Mutations in a nanobody modelled against an FMN reductase

The target was an NADPH-dependent FMN reductase from Gammaproteobacteria: MKKANVVCISGSLRSHSNSQAILNSVIELLPANTSAWQLSIGDYPLYNVDEEQALVPHSVQNDRDRISASDAVIIVTAEYNHGIPGALKNALDWYSRPVHQSCMKDKPVFFITQSSGALGGVRAQHHLRENLASMLCILPPLAEIAVTHVETKISNSRLVDSASLSFISHQLNEFLLITQQVMHV

The starting nanobody, numbered sequentially rather than by an antibody scheme, was: QVQLVESGGGLVQAGGSLRLSCAASGRTSSIYTSGWFRQAPGKEREFVAVVLWADGSTDYAHSVKGRFTISRDNAKNTVYLQMNSLKPEDTAVYYCAVRPKDGNFISPRYWGQGTQVTVSS

Structure prediction before any mutation:
């Protein structure tokens, strides 16, 4: 496998979130020669066009640069209030600029939603897919990954459910293969 | 750069036990995860066990769950694999693996040299 680097985002700010636990497991599923950079989105100011036009916050600009240099982005998120969490939406608003010339343009994105309920964050799935498509991300045709009843599948800081891990591992490997083929066009 | 030194391999009869150790040394990087992989002749290297250094949480391959236990000693930067109820199909070269962490950066996996485990029937 070729050397790669990915940027990782948890959509929850809690230190012991279910999204972070799933992300920890996803990072261990990455190929041995792949590195990961986990972004910290909690300290971004709310998106404001005045600040973007004047002086983009240093943390935002650094993270835009990390995304630009990366081979792919991995997102794991909860569903809050029938959508993606506000902190994640705010981060995506910052990353979406400049319009059609952003760090997300042509970026392959792999994402997982999770919830305590039987739907696994399917509304957040649709919300996130719309946002990523509008930013011209590459969204390979993979099965949706929505982790249902998530608390029963987490132990400490890891996803431990065998069926979920096997499914995610398969989808992740397919994503990485497609991403390598696209990058060689 | 992280240097990994494995020990504890050897020949054991089926039903027996072995304990592998892997000491990590080198420059100041924090450890994100430590783990064990194994490779039997003619097969691909496969996952065995992993521990997350932040809180000690673990995961195991299905084939070893209940028989193998991974543990860590933060003070010695050492990870252990206690292998109980060994079977001939556990015969392999066992590799220690570490992902260092530097701030937000999680490195590619570093590998040890491998230690042979042979389980006779």
């Amino acid at each position: 496998m070729k050397k790669a680097n990915v940027v990782c985002i948890s959509g929850s700010l809690r230190s012991h979130s279910n999204s972070q636990a799933i992300l920890n497991s996803v990072i261990e599923l990455l190929p041995a020669n792949t590195s990961a950079w986990q972004l910290s989105i909690g300290d971004y100011p709310l998106y404001n066009v005045d600040e973007e036009q004047a002086l983009v916050p240093h943390s935002v600009q650094n993270d835009r640069d990390r995304i630009s240099a990366s081979d792919a982005v991995i997102i794991v998120t909860a569903e809050y209030n029938h959508g993606i969490p506000g902190a994640l939406k705010n981060a995506l608003d910052w990353y979406s600029r400049p319009v059609h010339q952003s760090c997300m343009k042509d970026k392959p994105v792999f994402f997982i939603t999770q919830s305590s309920g039987a739907l696994g964050g399917v509304r957040a799935q649709h919300h996130l897919r719309e946002n990523l498509a509008s930013m011209l991300c590459i969204l390979p045709p993979l099965a949706e990954i929505a982790v249902t009843h998530v608390e029963t599948k987490i132990s400490n800081s890891r996803l431990v459910d065998s069926a979920s891990l096997s499914f995610i591992s398969h989808q992740l490997n397919e994503f990485l293969l497609i991403t390598q083929q696209v990058m060689h066009v | 750069q992280v240097q990994l030194v494995e020990s504890g391999g050897g020949l054991v009869q089926a039903g027996g036990s072995l304990r592998l150790s892997c000491a990590a040394s080198g420059r100041t990087s924090s450890i994100y995860t430590s783990g064990w992989f194994r490779q039997a002749p003619g097969k691909e290297r496969e996952f065995v066990a992993v521990v997350l250094w932040a809180d000690g949480s673990t995961d195991y391959a299905h084939s070893v769950k209940g028989r193998f236990t991974i543990s860590r000693d933060n003070a010695k930067n050492t990870v252990y694999l206690q292998m109980n109820s060994l079977k001939p199909e556990d015969t392999a070269v066992y590799y220690c693996a570490v992902r260092p962490k530097d701030g937000n950066f999680i490195s590619p996996r570093y590998w040890g040299q491998g230690t042979q485990v042979t389980v006779s029937s």

Binding was never measured, and every structure and outcome described here is a computed prediction.

The first mutant was L52R+I106V. Binder Leu52, in CDR2, had rested against target Ser157, while Ile106, in CDR3, had touched target Ile27 and Ala36. With these mutations, predicted binding went up. Arg52 formed a salt bridge with Glu28 on a target helix, which may have outweighed its closeness to the like-charged target Arg158. The smaller Val106 lost side-chain contact with Ala36 but kept the backbone hydrogen bond to it and still met Ile27. In CDR1, Tyr32 lost a hydrogen bond to target Asn24, and Thr33 lost its hold on Glu28. This mutant became the parent sequence.

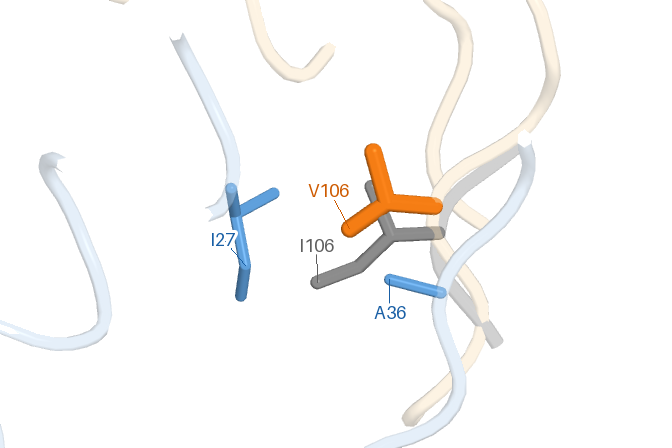
I106V beside target Ile27 and Ala36, with the old side chain in gray, the new one in orange and target residues in blue. The close-ups each come from a single predicted structure, whose polar contacts are dashed; the text goes by what most predictions agree on, which may be fewer bonds.

Next came Y32G+R99F+F105M. Binder Tyr32 had leaned on target Ile27. In CDR3, Arg99 had hydrogen-bonded to the backbone of target Leu30, Pro31 and Thr34, and Phe105 had lain against Ser35 and Trp37 of a target strand. The mutant was predicted to lower affinity sharply, and no reliable binding position emerged. Phenylalanine cannot donate side-chain hydrogen bonds as arginine does, a plausible cause, although the aromatic rings at 32 and 105 were removed at the same time.

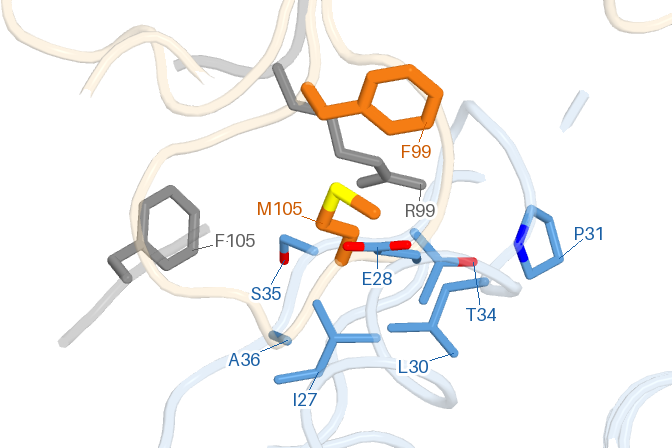
F105M and R99F laid onto the parent's pose, near target Leu30, Pro31, Thr34 and Ser35.

Y32L+R99L placed leucines where the binder had met target Ile27 and the backbone of Leu30, Pro31 and Thr34. It made for a far worse predicted binder, again without a dependable pose. Phe105 was intact this time, so its removal was not needed for such a loss. A hydrocarbon side chain at 99 would have left the target's backbone carbonyls without their partner.

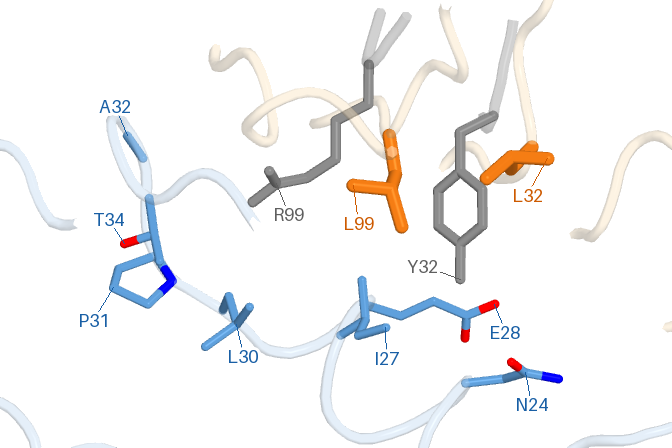
R99L and Y32L with target Ile27, Leu30, Pro31 and Thr34.

Y32F+R99K+F105Y made conservative exchanges at the binder positions facing target Ile27, the Leu30 to Thr34 backbone, and Ser35 and Trp37. Predicted binding fell steeply, and the complex could not be modelled with confidence. Lysine keeps the positive charge but lacks arginine's broad guanidinium group, which can reach several carbonyls at once. Charge alone may therefore have been insufficient, though the other mutations could have contributed.

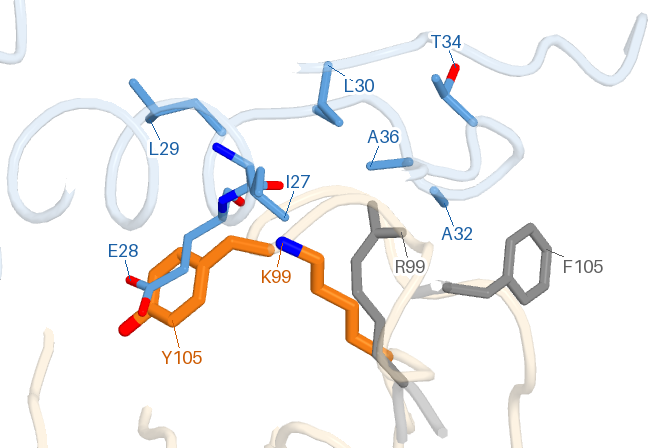
F105Y and R99K laid onto the parent's pose, near target Leu30, Ala32, Thr34 and Ala36.

N104H+F105L+S107N altered the stretch of CDR3 running along the target strand. Asn104 had touched target Trp37 and paired backbone to backbone with Gln38, Phe105 had covered Ser35 and Trp37, and Ser107 had only grazed Thr34 and Ser35. The mutant was computed to be strongly affinity-lowering and had no trustworthy pose. Losing the ring at 105 while enlarging nearby side chains may have disturbed the pairing with the strand.

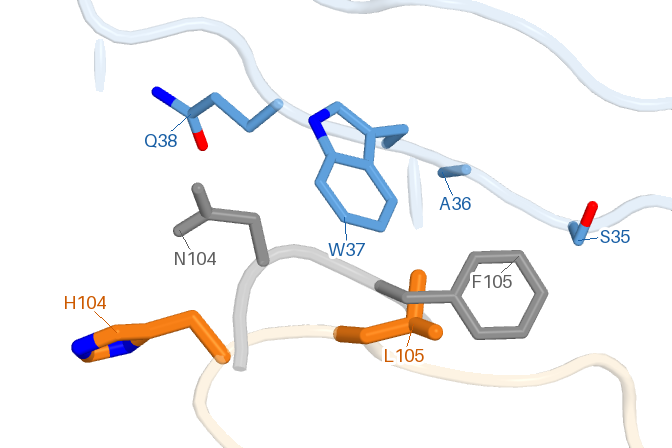
N104H and F105L laid onto the parent's pose, with target Ser35, Ala36, Trp37 and Gln38.

In R52Y+N104S+R109Y, the outgoing Arg52 had been salt-bridged to target Glu28, Asn104 had met Trp37 and Gln38, and Arg109 of CDR3 had rested on Ala32 and shared a backbone hydrogen bond with it. The result was a better predicted binder. Tyr52 still contacted Glu28 and Arg158, giving up both the salt bridge and the repulsion, and binder Asp55 gained contact with Arg158. Ser104 and Tyr109 preserved their predecessors' contacts, as might be expected where hydrogen bonding runs through the main chain. Relief of the repulsion may have helped, but no mutation could be credited alone. This mutant became the parent sequence.

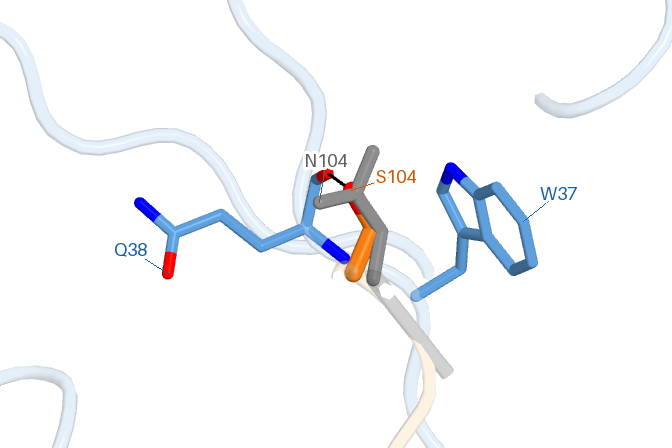
N104S beside target Trp37 and Gln38.

T33H+R99T+F105V followed. Binder Thr33 had only brushed target Glu28, whereas Arg99 had bonded to the backbone of Leu30, Pro31 and Thr34, and Phe105 had contacted Ser35 and Trp37. Predicted binding dropped greatly, leaving no credible pose. Threonine can donate a hydrogen bond but was probably too short to stand in for arginine, and valine offers much less surface than phenylalanine.

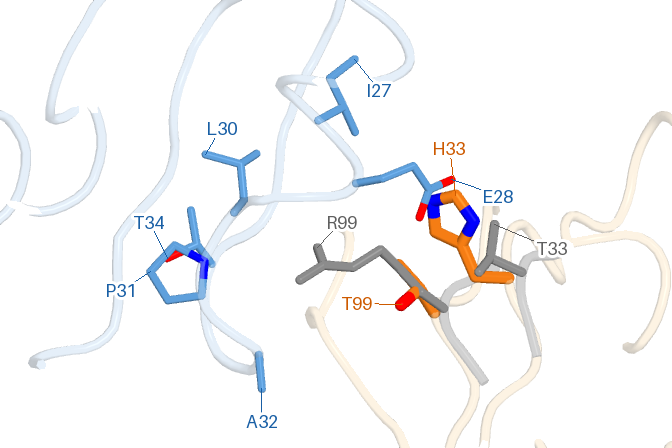
R99T and T33H laid onto the parent's pose, near target Glu28, Leu30, Pro31 and Thr34.

S104N+F105E+V106I changed consecutive binder residues that had faced target Trp37 and Gln38, Ser35 and Trp37, and Ile27 and Ala36, respectively. The mutant was predicted to lower affinity. Asn104 added a hydrogen bond to the Gln38 backbone and Ile106 regained side-chain contact with Ala36, but Glu105 reached only Trp37. Binder Arg99 gained a salt bridge with target Glu28 while releasing the backbone of Leu30 and Pro31. The new contacts apparently did not compensate for that shift and for a charged side chain replacing a ring.

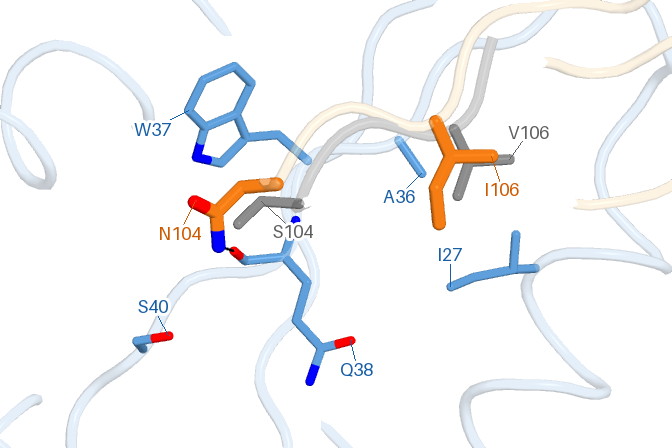
S104N and V106I with target Ile27, Ala36, Trp37 and Gln38.

Y52E+D55K+P108Y involved both CDR2 and CDR3. Tyr52 had lain against target Glu28 and Arg158, Asp55 against Asn156 and Arg158, and Pro108 against Asn33 and Ser35. It made for a much poorer binder in the model, which found no convincing pose. In the parent's arrangement, Glu52 would have faced the acidic Glu28 and Lys55 the basic Arg158. Repulsion was thus a reasonable suspect, as was the bulk of Tyr108.

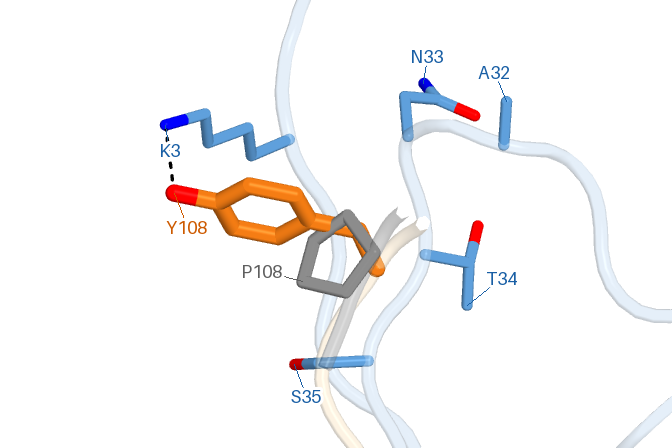
P108Y near target Ala32, Asn33, Thr34 and Ser35.

Y52L+S104N restored starting residues where binder Tyr52 had touched target Glu28 and Arg158 and Ser104 had met Trp37 and Gln38. Predicted binding went far down, and the placement of the nanobody became uncertain. Leucine may have suited these charged neighbours less well than tyrosine. Yet Leu52 and Asn104 had coexisted in the starting complex, so the contacts did not explain the size of the loss.

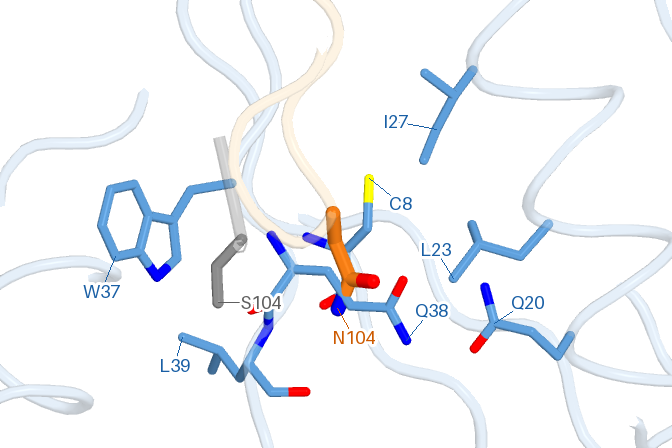
S104N laid onto the parent's pose, near target Trp37, Gln38 and Leu39.

T33L+Y52R+S104N revisited those two positions and also replaced binder Thr33, which lay at the fringe of target Glu28. The mutant was predicted to enhance affinity. Leu33 settled against Glu28, Arg52 restored its salt bridge there while again sitting near Arg158, and Asn104 added a hydrogen bond to the Gln38 backbone. Framework Phe37 and Trp111 of the binder gained contact with target Ala32, although binder Asp59 came close to the like-charged Glu28. Since Asn104 had also appeared in weaker mutants, the leucine and arginine around Glu28 were the likelier source of the gain. This mutant became the parent sequence.

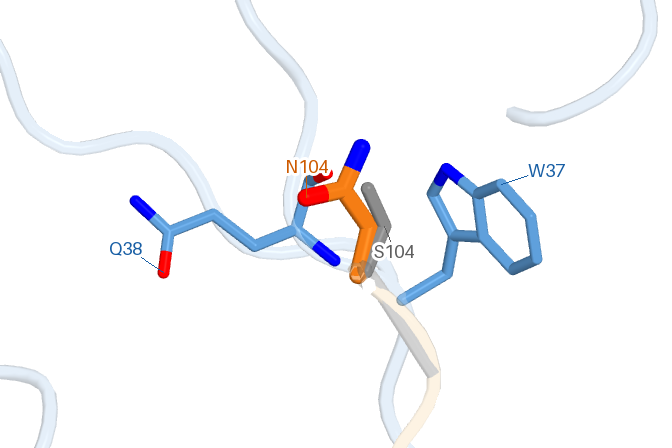
S104N beside target Trp37 and Gln38.

F105L+Y109R exchanged the binder rings that had rested on target Ser35 and Trp37 and on Ala32, respectively. The predicted binder was worse. Leu105 kept Trp37 but lost Ser35, as Glu105 had. Arg109 retained the contacts with Ala32, while binder Phe37 and Arg99 lost theirs with that residue. The pattern suggested that a ring at 105 spans the strand better, but a cost from Y109R could not be excluded.

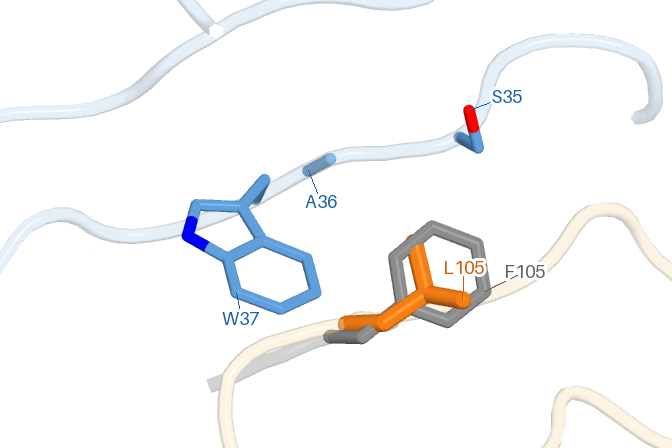
F105L with target Ser35, Ala36 and Trp37.

S107N+P108M+Y109W enlarged three neighbours in CDR3. Ser107 had skimmed target Thr34 and Ser35, Pro108 had contacted Asn33 and Ser35, and Tyr109 had been backbone-bonded to Ala32. Computed binding fell markedly, with no well-defined pose. Crowding where the binder's main chain runs close to the target was a possible reason. Both mutants carrying S107N had fared badly, though it was never tested alone.

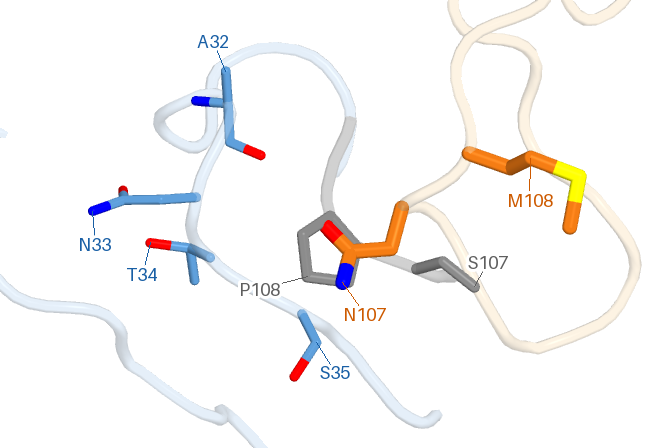
S107N and P108M with target Ala32, Asn33, Thr34 and Ser35.

P100L+F105Y+P108V removed two CDR3 prolines and added a hydroxyl to the ring at 105. Pro100 had made no lasting target contact, Phe105 had lain over target Ser35 and Trp37, and Pro108 had met Asn33 and Ser35. The mutant was computed to be affinity-enhancing. Tyr105 kept the ring's contacts, Val108 reached Thr34 as well as Asn33 and Ser35, and Leu100 stayed off the target. Binder Arg99 recovered a hydrogen bond to the Leu30 backbone and gave up one to Ala32, suggesting a small adjustment of the loop. The tolerance of Tyr105 here pointed toward R99K or Y32F as the cause of the earlier loss. This mutant became the parent sequence.

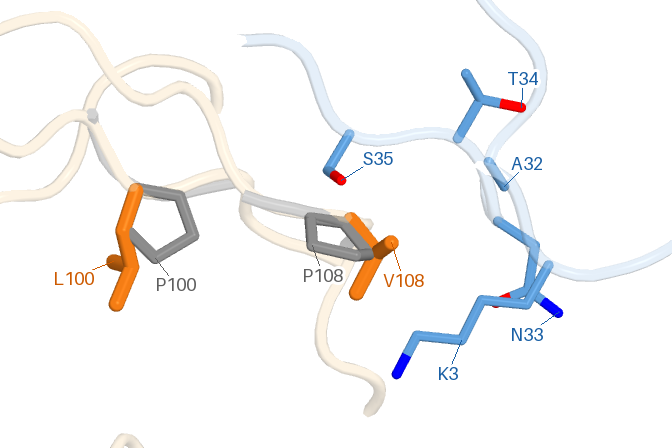
P108V and P100L, with target Ala32, Asn33, Thr34 and Ser35.

In Y32L+D102E+V108P, binder Tyr32 had by now only glancing contact with target Asn24 and Glu28, Asp102 had no persistent contact, and Val108 had touched Asn33, Thr34 and Ser35. The predicted binder was essentially unchanged, and the parent sequence was kept. Leu32 and Glu102 stayed clear of the target, while Pro108 made the same contacts as valine, so valine itself may not have driven the preceding gain. The apparent tolerance of Leu32 also cast suspicion on R99L in Y32L+R99L, although Tyr32 had been more engaged in that background.

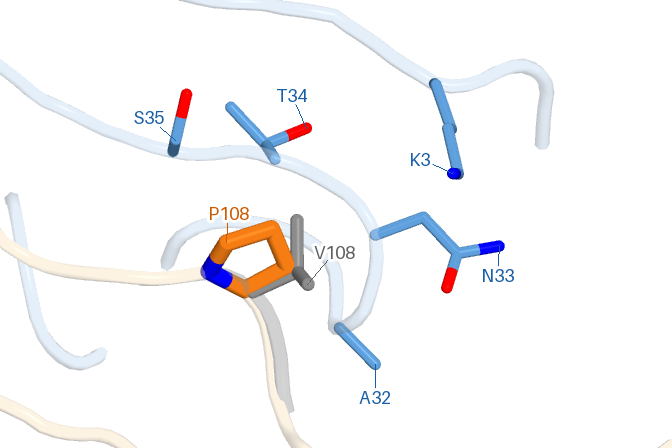
V108P with target Ala32, Asn33, Thr34 and Ser35.

The best design overall carried T33L+L52R+P100L+F105Y+I106V+P108V+R109Y. Its interface was confidently modelled, and it was predicted to bind far better than the starting nanobody. Its sequence was: QVQLVESGGGLVQAGGSLRLSCAASGRTSSIYLSGWFRQAPGKEREFVAVVRWADGSTDYAHSVKGRFTISRDNAKNTVYLQMNSLKPEDTAVYYCAVRLKDGNYVSVYYWGQGTQVTVSS

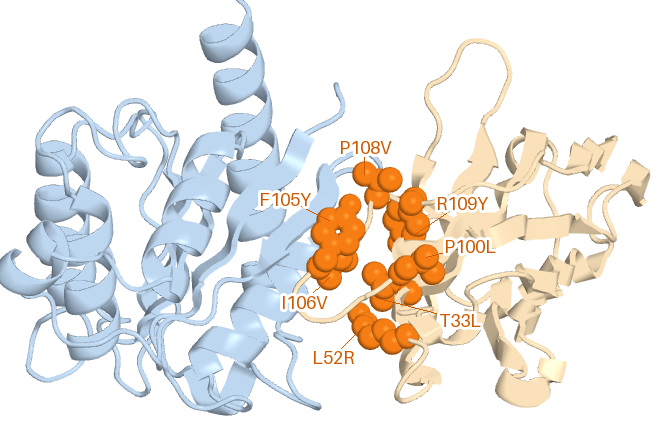
The whole final complex, with the target in pale blue, the binder in pale orange and side chains that differ from the start as orange spheres.

For this target, the predictions favored a CDR3 laid along the loop and strand from Leu30 to Gln38, with binder positions 104, 106 and 109 pairing through their backbones with target Gln38, Ala36 and Ala32. They favored arginine at 99, bonding to the target backbone at Leu30, Pro31 and Thr34; every mutant lacking it fared far worse, though all carried other mutations. They also favored phenylalanine or tyrosine at 105 over target Ser35 and Trp37, valine at 106 against Ile27, and compact valine or proline at 108. Asparagine or serine served at 104, and tyrosine at 109 lay with framework Trp111 against target Ala32.

Around target Glu28, the favored binder residues were leucine at 33 and arginine at 52, with tyrosine a workable alternative at 52. Binder Asp55 and Ser57 completed the final interface, with a salt bridge and a hydrogen bond, respectively, to target Arg158. With the caution that these mutations were only seen in combinations, the predictions argued against replacing Arg99, even with lysine, removing the ring at 105, enlarging 107 and 108, or placing an acid at 52 and a base at 55.